Target, a phosphoribosyltransferase from Caldicellulosiruptor: MEKLIEFFFPPRCAFCGRLGKSPCDDCKKNIRFISGNTCQKCGIPIGDTALPFYPSCLRENFAFERVFPVFYYEGVIRRGVHLFKYRGFYQNAITFSRLMAKKILEANINADIITFVPISLDRYLQRGFNHSFLLAKNIGKILKIPTVDLLARVGFTKPFYNLSRQERQREIKGKIKLKKGYENIIKGKKIILVDDIFTTGATTNECSKVLLENGAKCVFVSVLAITKLAR

Starting nanobody, numbered sequentially rather than by an antibody scheme: ELQLVESGGGLVQAGGSLTVSCAASGFTLSNNGMGWSRQAPGKERELVAAIKPSGATKYADTVKGRFTISRDNAKNTLYLQMNSLKPEDTAMYYCAKVTLVFGLPNFYWGQGTQVTVSG

Predicted structure:
Amino acid sequence: MEKLIEFFFPPRCAFCGRLGKSPCDDCKKNIRFISGNTCQKCGIPIGDTALPFYPSCLRENFAFERVFPVFYYEGVIRRGVHLFKYRGFYQNAITFSRLMAKKILEANINADIITFVPISLDRYLQRGFNHSFLLAKNIGKILKIPTVDLLARVGFTKPFYNLSRQERQREIKGKIKLKKGYENIIKGKKIILVDDIFTTGATTNECSKVLLENGAKCVFVSVLAITKLAR
Amino acid sequence: ELQLVESGGGLVQAGGSLTVSCAASGFTLSNNGMGWSRQAPGKERELVAAIKPSGATKYADTVKGRFTISRDNAKNTLYLQMNSLKPEDTAMYYCAKVTLVFGLPNFYWGQGTQVTVSG
């Protein structure tokens, strides 16, 4: 099966779209993995501080346990995400999910369920599907953890690009709910919540609150990339 | 509206030949990646032959030199010529159209045609 699938869909670099391995040698020179001693909340390197986390991350009072980013959202990573979300390069999910799954394995996280951030109706009409679902499904296959579509987005939200951190939190509040019939399935469960990019954390925090309020034991956040914003 | 209908299966003696056909409707066969798969009882389905719109072909190692995939664009029909058949070739043979599901590679399958090779 794999050899014949590659016959029709030859491998492409997730970061530039060129035929061949992913990442290609040129893109590999410009990729920087997040590694080393990282904040126990947001997953960004913390340097030589005495604390295991940024104080700003504690002040945010995030409901999720921890974020596990692979990259900073910059440079060739931004290009790869753009190809994935807007140019139909859905094969990028294979490379991205392998890297995200590796990060989860390295953290020794034992989770029961993988879920993902729900897409808004307007984004679905624009893009045709939910990119976080693609990532979550492939991560679930690699880790052998079931992927379940637990969350729904209700009502309208304004686009976040012009909103402050606090405005984003207000805009998403109350607009995520648990889908009917899953209350017993998530009770006492450790959940990995998947998204592509972590910026302020407003959406992932709201998703995590909904899961925890409905009985989940804890929520870990897996993202491909995180912005270099002040924490 | 999209359909793949296989035919031409049957019983054949080892060392013999058989051609199976796949009539396609609802799309232009020559504009699509197409293939043949097979499934023997108790085994996983395997792809045996594939053809690109360009005409480029690929075969599983187990059938190379014995099987030939081809198409008749005027009839919108895919063929698999099977020569030097072995009992191990006994399987349900499925026609496949290459497609994308949520942007990932997948196949749309026909109902299959049974090929039985007696030793």

All structures and effects on binding are computational predictions, not measurements.

## Design 1

The edits were G33T in CDR1 and I51Q and A56R in CDR2. All three original residues only grazed the target, at F7, F8 or both.

The result was predicted to be a poorer binder than the starting design, which was kept. It could not be placed reliably on the target, so no contacts explain the loss.

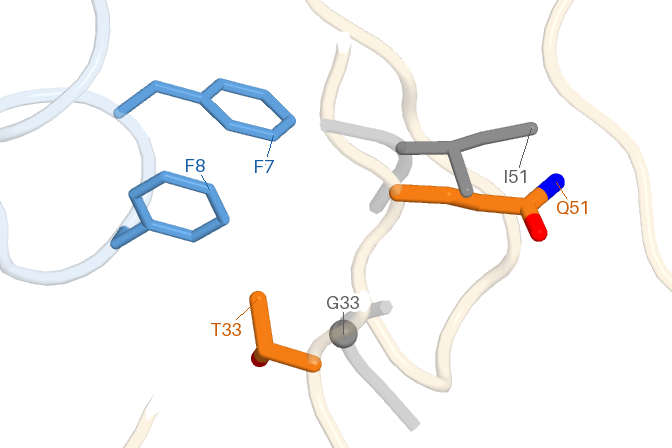
Binder edits G33T and I51Q, with old side chains in gray, new ones in orange, and target F7 and F8 in blue. Throughout, dashed lines are the polar contacts of just the one model drawn; the discussion ignores those that don't recur across predictions.

## Design 2

I51Q returned alongside the CDR3 edits L100W and P105T. Binder L100 had rested against target F9, and P105 against I5 and F9.

Predicted binding worsened relative to the start, and the edits were dropped. The binding geometry was uncertain. A bulky tryptophan or the loss of proline's rigidity may have disturbed the loop.

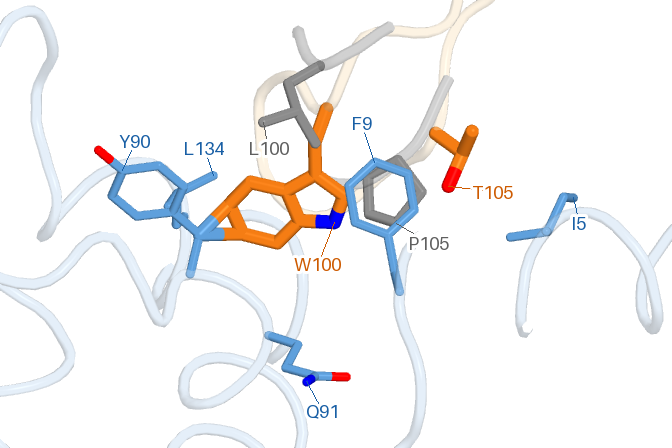
Binder edits L100W and P105T with target I5, F9, Y90 and Q91.

## Design 3

This design combined K52V, K58V and G103M. Binder K52 had lain against target F7 and F8 and hydrogen-bonded to the F7 backbone. K58 had touched target L4 and F7, while G103 skimmed Y90 and Q91.

For modelled binding, the set was detrimental, and the start remained the best design so far. No dependable complex emerged. Lysine's long hydrocarbon stem can cover an aromatic ring, and valine may have lacked the reach.

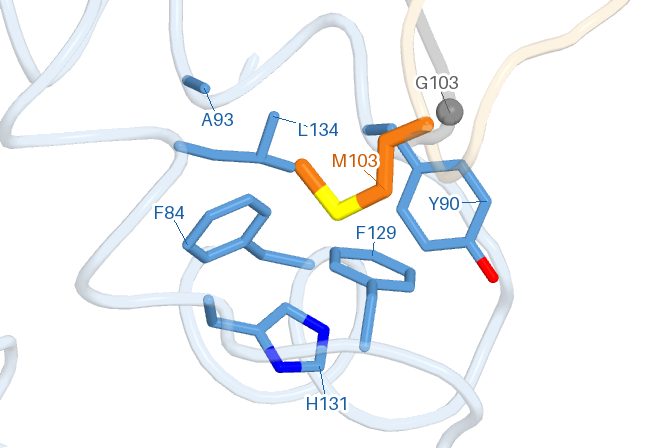
Binder edit G103M, overlaid on the earlier pose, with target residues including Y90, A93 and L134.

## Design 4

Next came G33H, T99S and F107A. Binder G33 had brushed target F8, T99 had brushed F9, and F107 had pressed against I5.

This was expected to bind better than the start and became the best design so far. H33 packed against target F8 and F9, A107 still met I5, and S99 remained marginal. Binder V98 gained target L4 and I5, and framework W109 gained L4, although K52 lost its hydrogen bond. Histidine may have filled a gap while alanine let the target's N-terminal helix settle closer, but neither edit was tested alone.

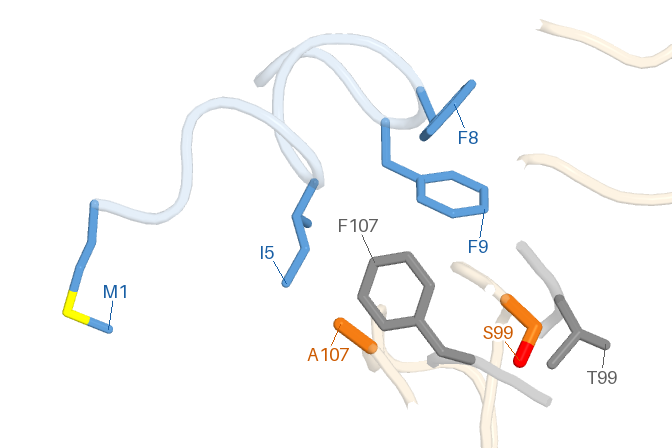
Binder edits F107A and T99S with target M1, I5, F8 and F9.

## Design 5

H33F, M34E and L104G were made on design 4. There, binder H33 had met target F8 and F9, M34 had scarcely reached F8, and L104 had leaned on Y90.

Computed binding worsened sharply, so design 4 stayed. With no trustworthy placement, the cause is uncertain. Position 34 usually points into a nanobody's core, where a charge is costly, and glycine at 104 removed a packing side chain.

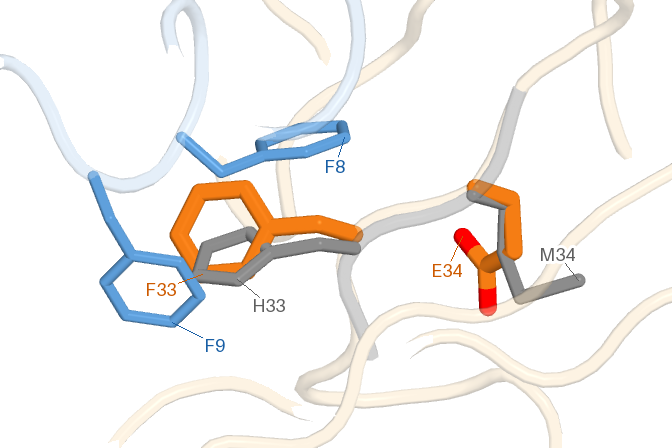
Binder edits H33F and M34E, overlaid on the earlier pose, with target F8 and F9.

## Design 6

N31L and T57I changed a CDR1 and a CDR2 residue, neither of which had touched the target consistently.

As far as predicted binding went, the pair was about neutral, and design 4 was retained. L31 still had no regular partner, and I57 only grazed target F7. The added hydrophobic surface probably had little to bury itself against.

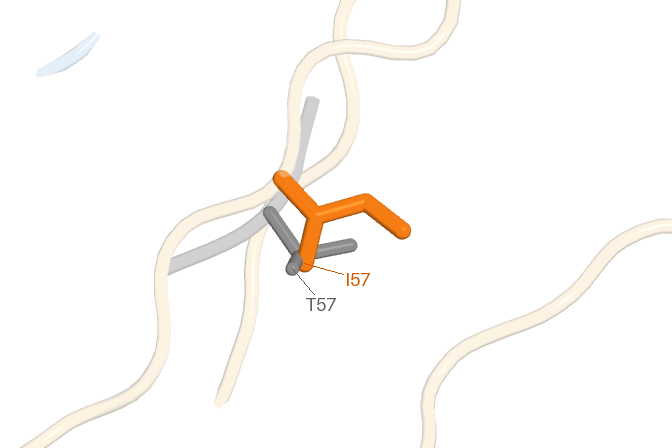
Binder edit T57I, with no target residue near enough to draw.

## Design 7

The edits were I51M, A56I and L104R. Binder I51 had lightly touched target F8, A56 had made no lasting contact, and L104 had packed against Y90.

The outcome was a far better predicted binder than design 4, and all three edits were carried forward. R104 lay against target I94 and hydrogen-bonded to N138, despite the nearby positive charge of K141. Binder L100 gained target Q91, while F102 gained K137 and a hydrogen bond from its own backbone to N138. M51 and I56 added no contacts, which suggests, without proving, that arginine's long stem and polar tip helped seat CDR3.

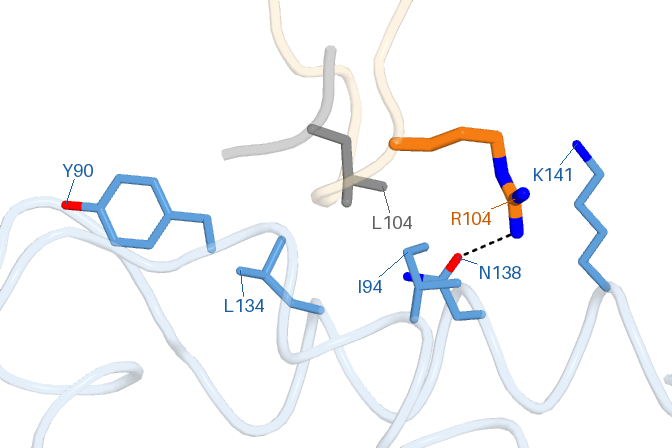
Binder edit L104R with target Y90, I94, L134, N138 and K141.

## Design 8

K58I, R104I and P105K were applied to design 7. Binder K58 had covered target F7, R104 had engaged I94 and N138, and P105 had nestled among I5, F9 and Q91.

Predicted binding worsened greatly, leaving design 7 in place. The variant found no convincing position on the target. Isoleucine cannot reproduce arginine's hydrogen bond, and lysine at 105 may have brought charge into a largely nonpolar spot.

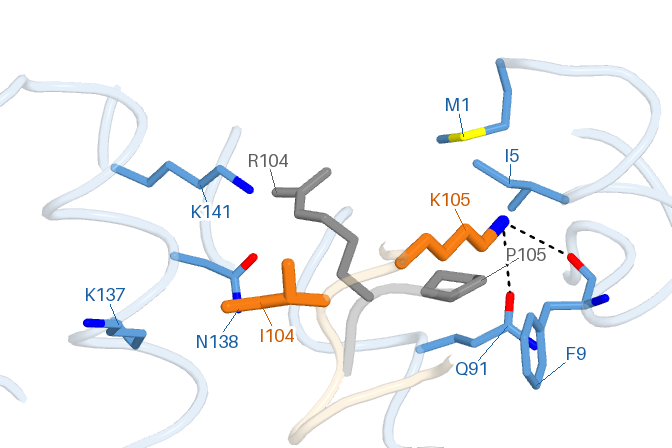
Binder edits P105K and R104I with target residues including I5, F9, Q91 and N138.

## Design 9

V98A, S99T and P105I all fell in CDR3. Binder V98 had sat among target L4, I5, F8 and F9. S99 had skimmed F9, and P105 had touched I5, F9 and Q91.

For computed binding, these edits were highly detrimental compared with design 7 and were discarded. New contacts could not be read reliably. Alanine may have left a hollow in the hydrophobic center, and replacing proline may have reshaped the loop.

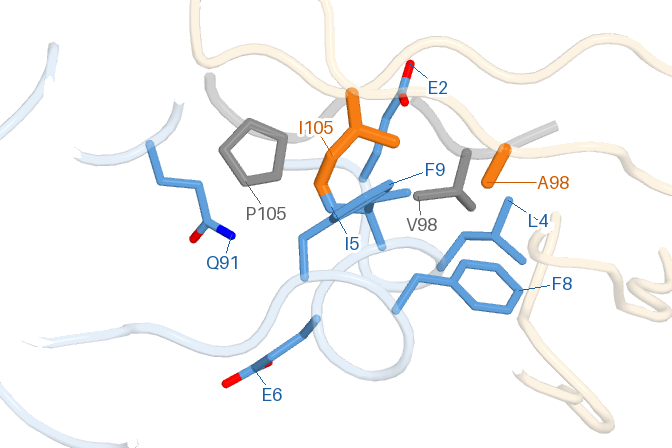
Binder edits V98A and P105I with target residues including L4, I5, F8 and F9.

## Design 10

H33E and K52I altered the binder's cover over the target's phenylalanines, where H33 had touched F8 and F9, and K52 had touched F7 and F8.

This was modelled as a poorer binder than design 7 and was set aside. Both new residues kept F8, but E33 lost F9 and I52 lost F7. Thinner coverage of these rings, with a carboxylate beside them, plausibly explains the decline.

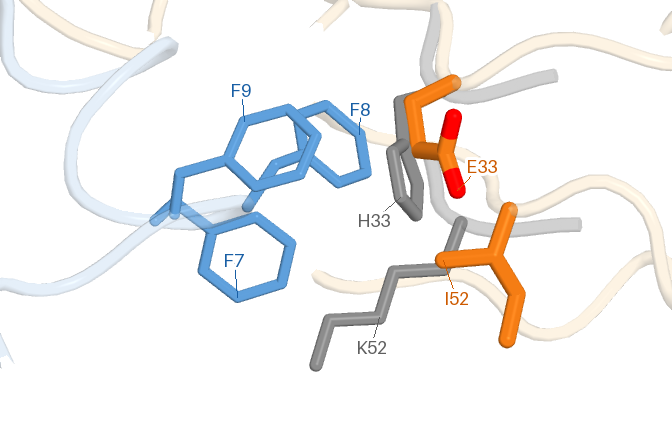
Binder edits H33E and K52I with target F7, F8 and F9.

## Design 11

This design carried K58V, L100F and R104P. Binder K58 had contacted target F7, L100 had bridged F9, Y90 and Q91, and R104 had reached I94 and N138.

Expected binding fell far below that of design 7, which stood. The complex was too uncertain to interpret. Phenylalanine may have crowded leucine's site, or proline may have bent CDR3 while removing arginine's contacts.

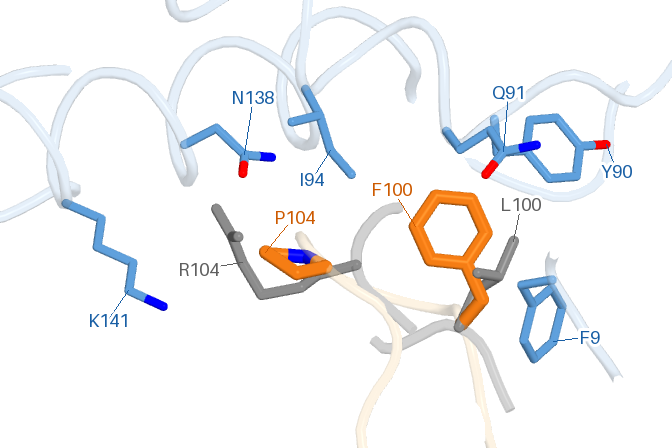
Binder edits L100F and R104P with target residues including F9, Y90, I94 and N138.

## Design 12

P105L and A107V enlarged two binder residues that had both touched target I5, with P105 also meeting F9 and Q91.

In predicted binding, the pair was strongly detrimental, and design 7 was kept. No clear binding arrangement emerged. Both replacements were nonpolar, so size or backbone shape seems a likelier problem than polarity.

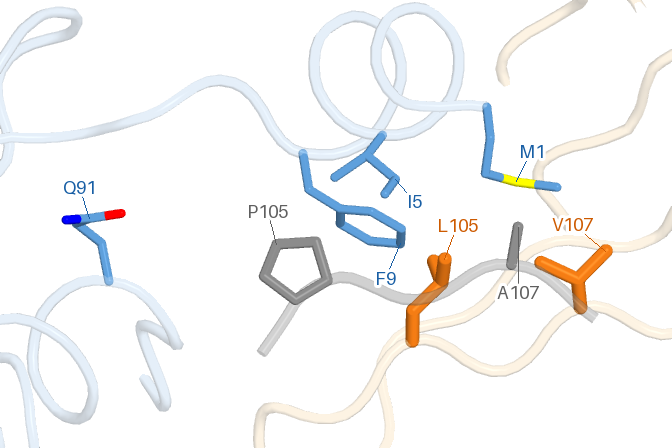
Binder edits P105L and A107V with target M1, I5, F9 and Q91.

## Design 13

T57I reappeared, now with S99I. Binder T57 had lacked a consistent target partner, and S99 had only brushed F9.

The variant was predicted to bind better than design 7 and became the best design so far. The contacts do not explain why: I57 remained unengaged, I99 still only brushed F9, R104 lost its hydrogen bond to target N138, and P105 lost target I5. Since T57I belonged to a neutral pair in design 6, S99I is the likelier contributor, perhaps by supporting the shape of CDR3.

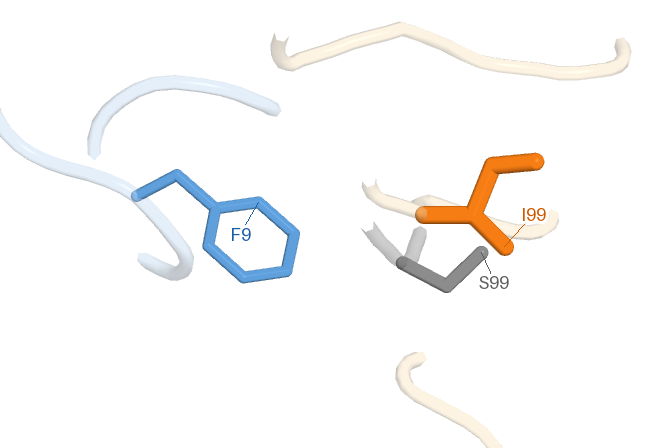
Binder edit S99I with target F9.

## Design 14

H33G, K58G and A107I were made on design 13. Binder H33 had packed against target F8 and F9, K58 against F7, and A107 against I5.

Modelled binding worsened greatly, and the edits were rejected. G33 and G58 merely grazed target F8 and F7, respectively. I107 reached target E2, L4 and I5, but binder R45 lost its salt bridge to E2, V98 lost I5, and L100 lost Q91. The glycines probably uncovered the rings, while isoleucine may have wedged the helix away.

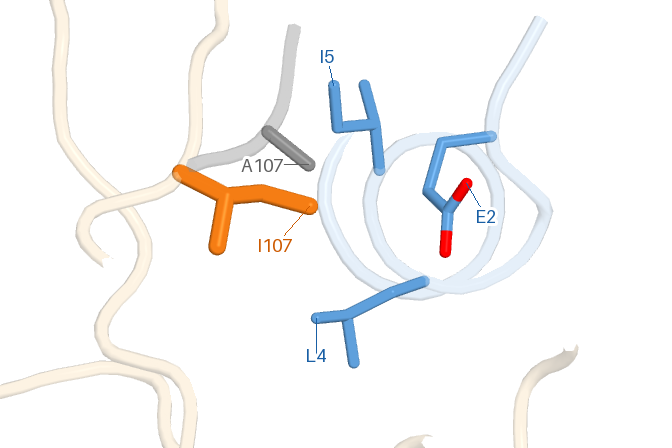
Binder edit A107I with target E2, L4 and I5.

## What this target wants

The best overall was design 13: ELQLVESGGGLVQAGGSLTVSCAASGFTLSNNHMGWSRQAPGKERELVAAMKPSGIIKYADTVKGRFTISRDNAKNTLYLQMNSLKPEDTAMYYCAKVILVFGRPNAYWGQGTQVTVSG

It carried G33H, I51M, A56I, T57I, T99I, L104R and F107A. It was predicted to bind far better than the start, with moderate confidence in its interface.

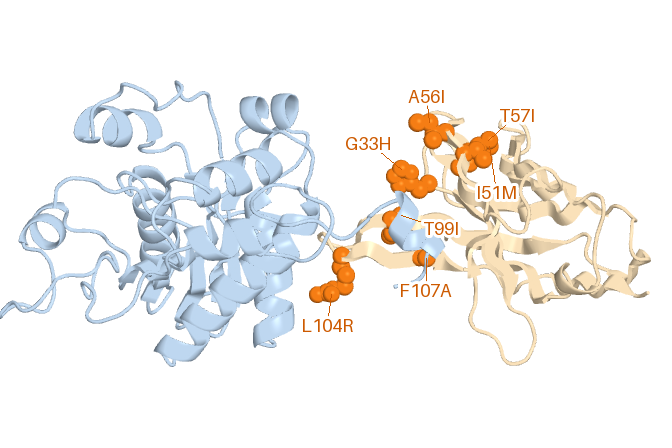
The final complex, with the target pale blue, the binder pale orange, and side chains that differ from the start as orange spheres.

The predictions favor close coverage of the target's hydrophobic patch of L4, I5, F7, F8 and F9. On the binder, that means a compact nonpolar V98 at the center, histidine at 33 against F8 and F9, small residues at 50 and 107, and long lysine stems at 52 and 58 over F7. Framework L47 and W109 cover target L4, and R45 supplies a positive partner for E2.

They also favor a CDR3 that reaches the neighboring helices. Binder L100 and P105 link target F9 to Q91, aromatic F102 meets F133, L134 and K137, and the long R104 side chain rests on I94. Its hydrogen bond to N138 appears dispensable.

The predictions argue against replacing P105, shortening the two lysines, shrinking V98, placing aromatics at 100, enlarging A107, or putting acidic residues at 33 or 34. Glycine, isoleucine and proline at 104 also appeared only in poorer designs. Every design combined edits, so these are patterns across designs rather than isolated effects.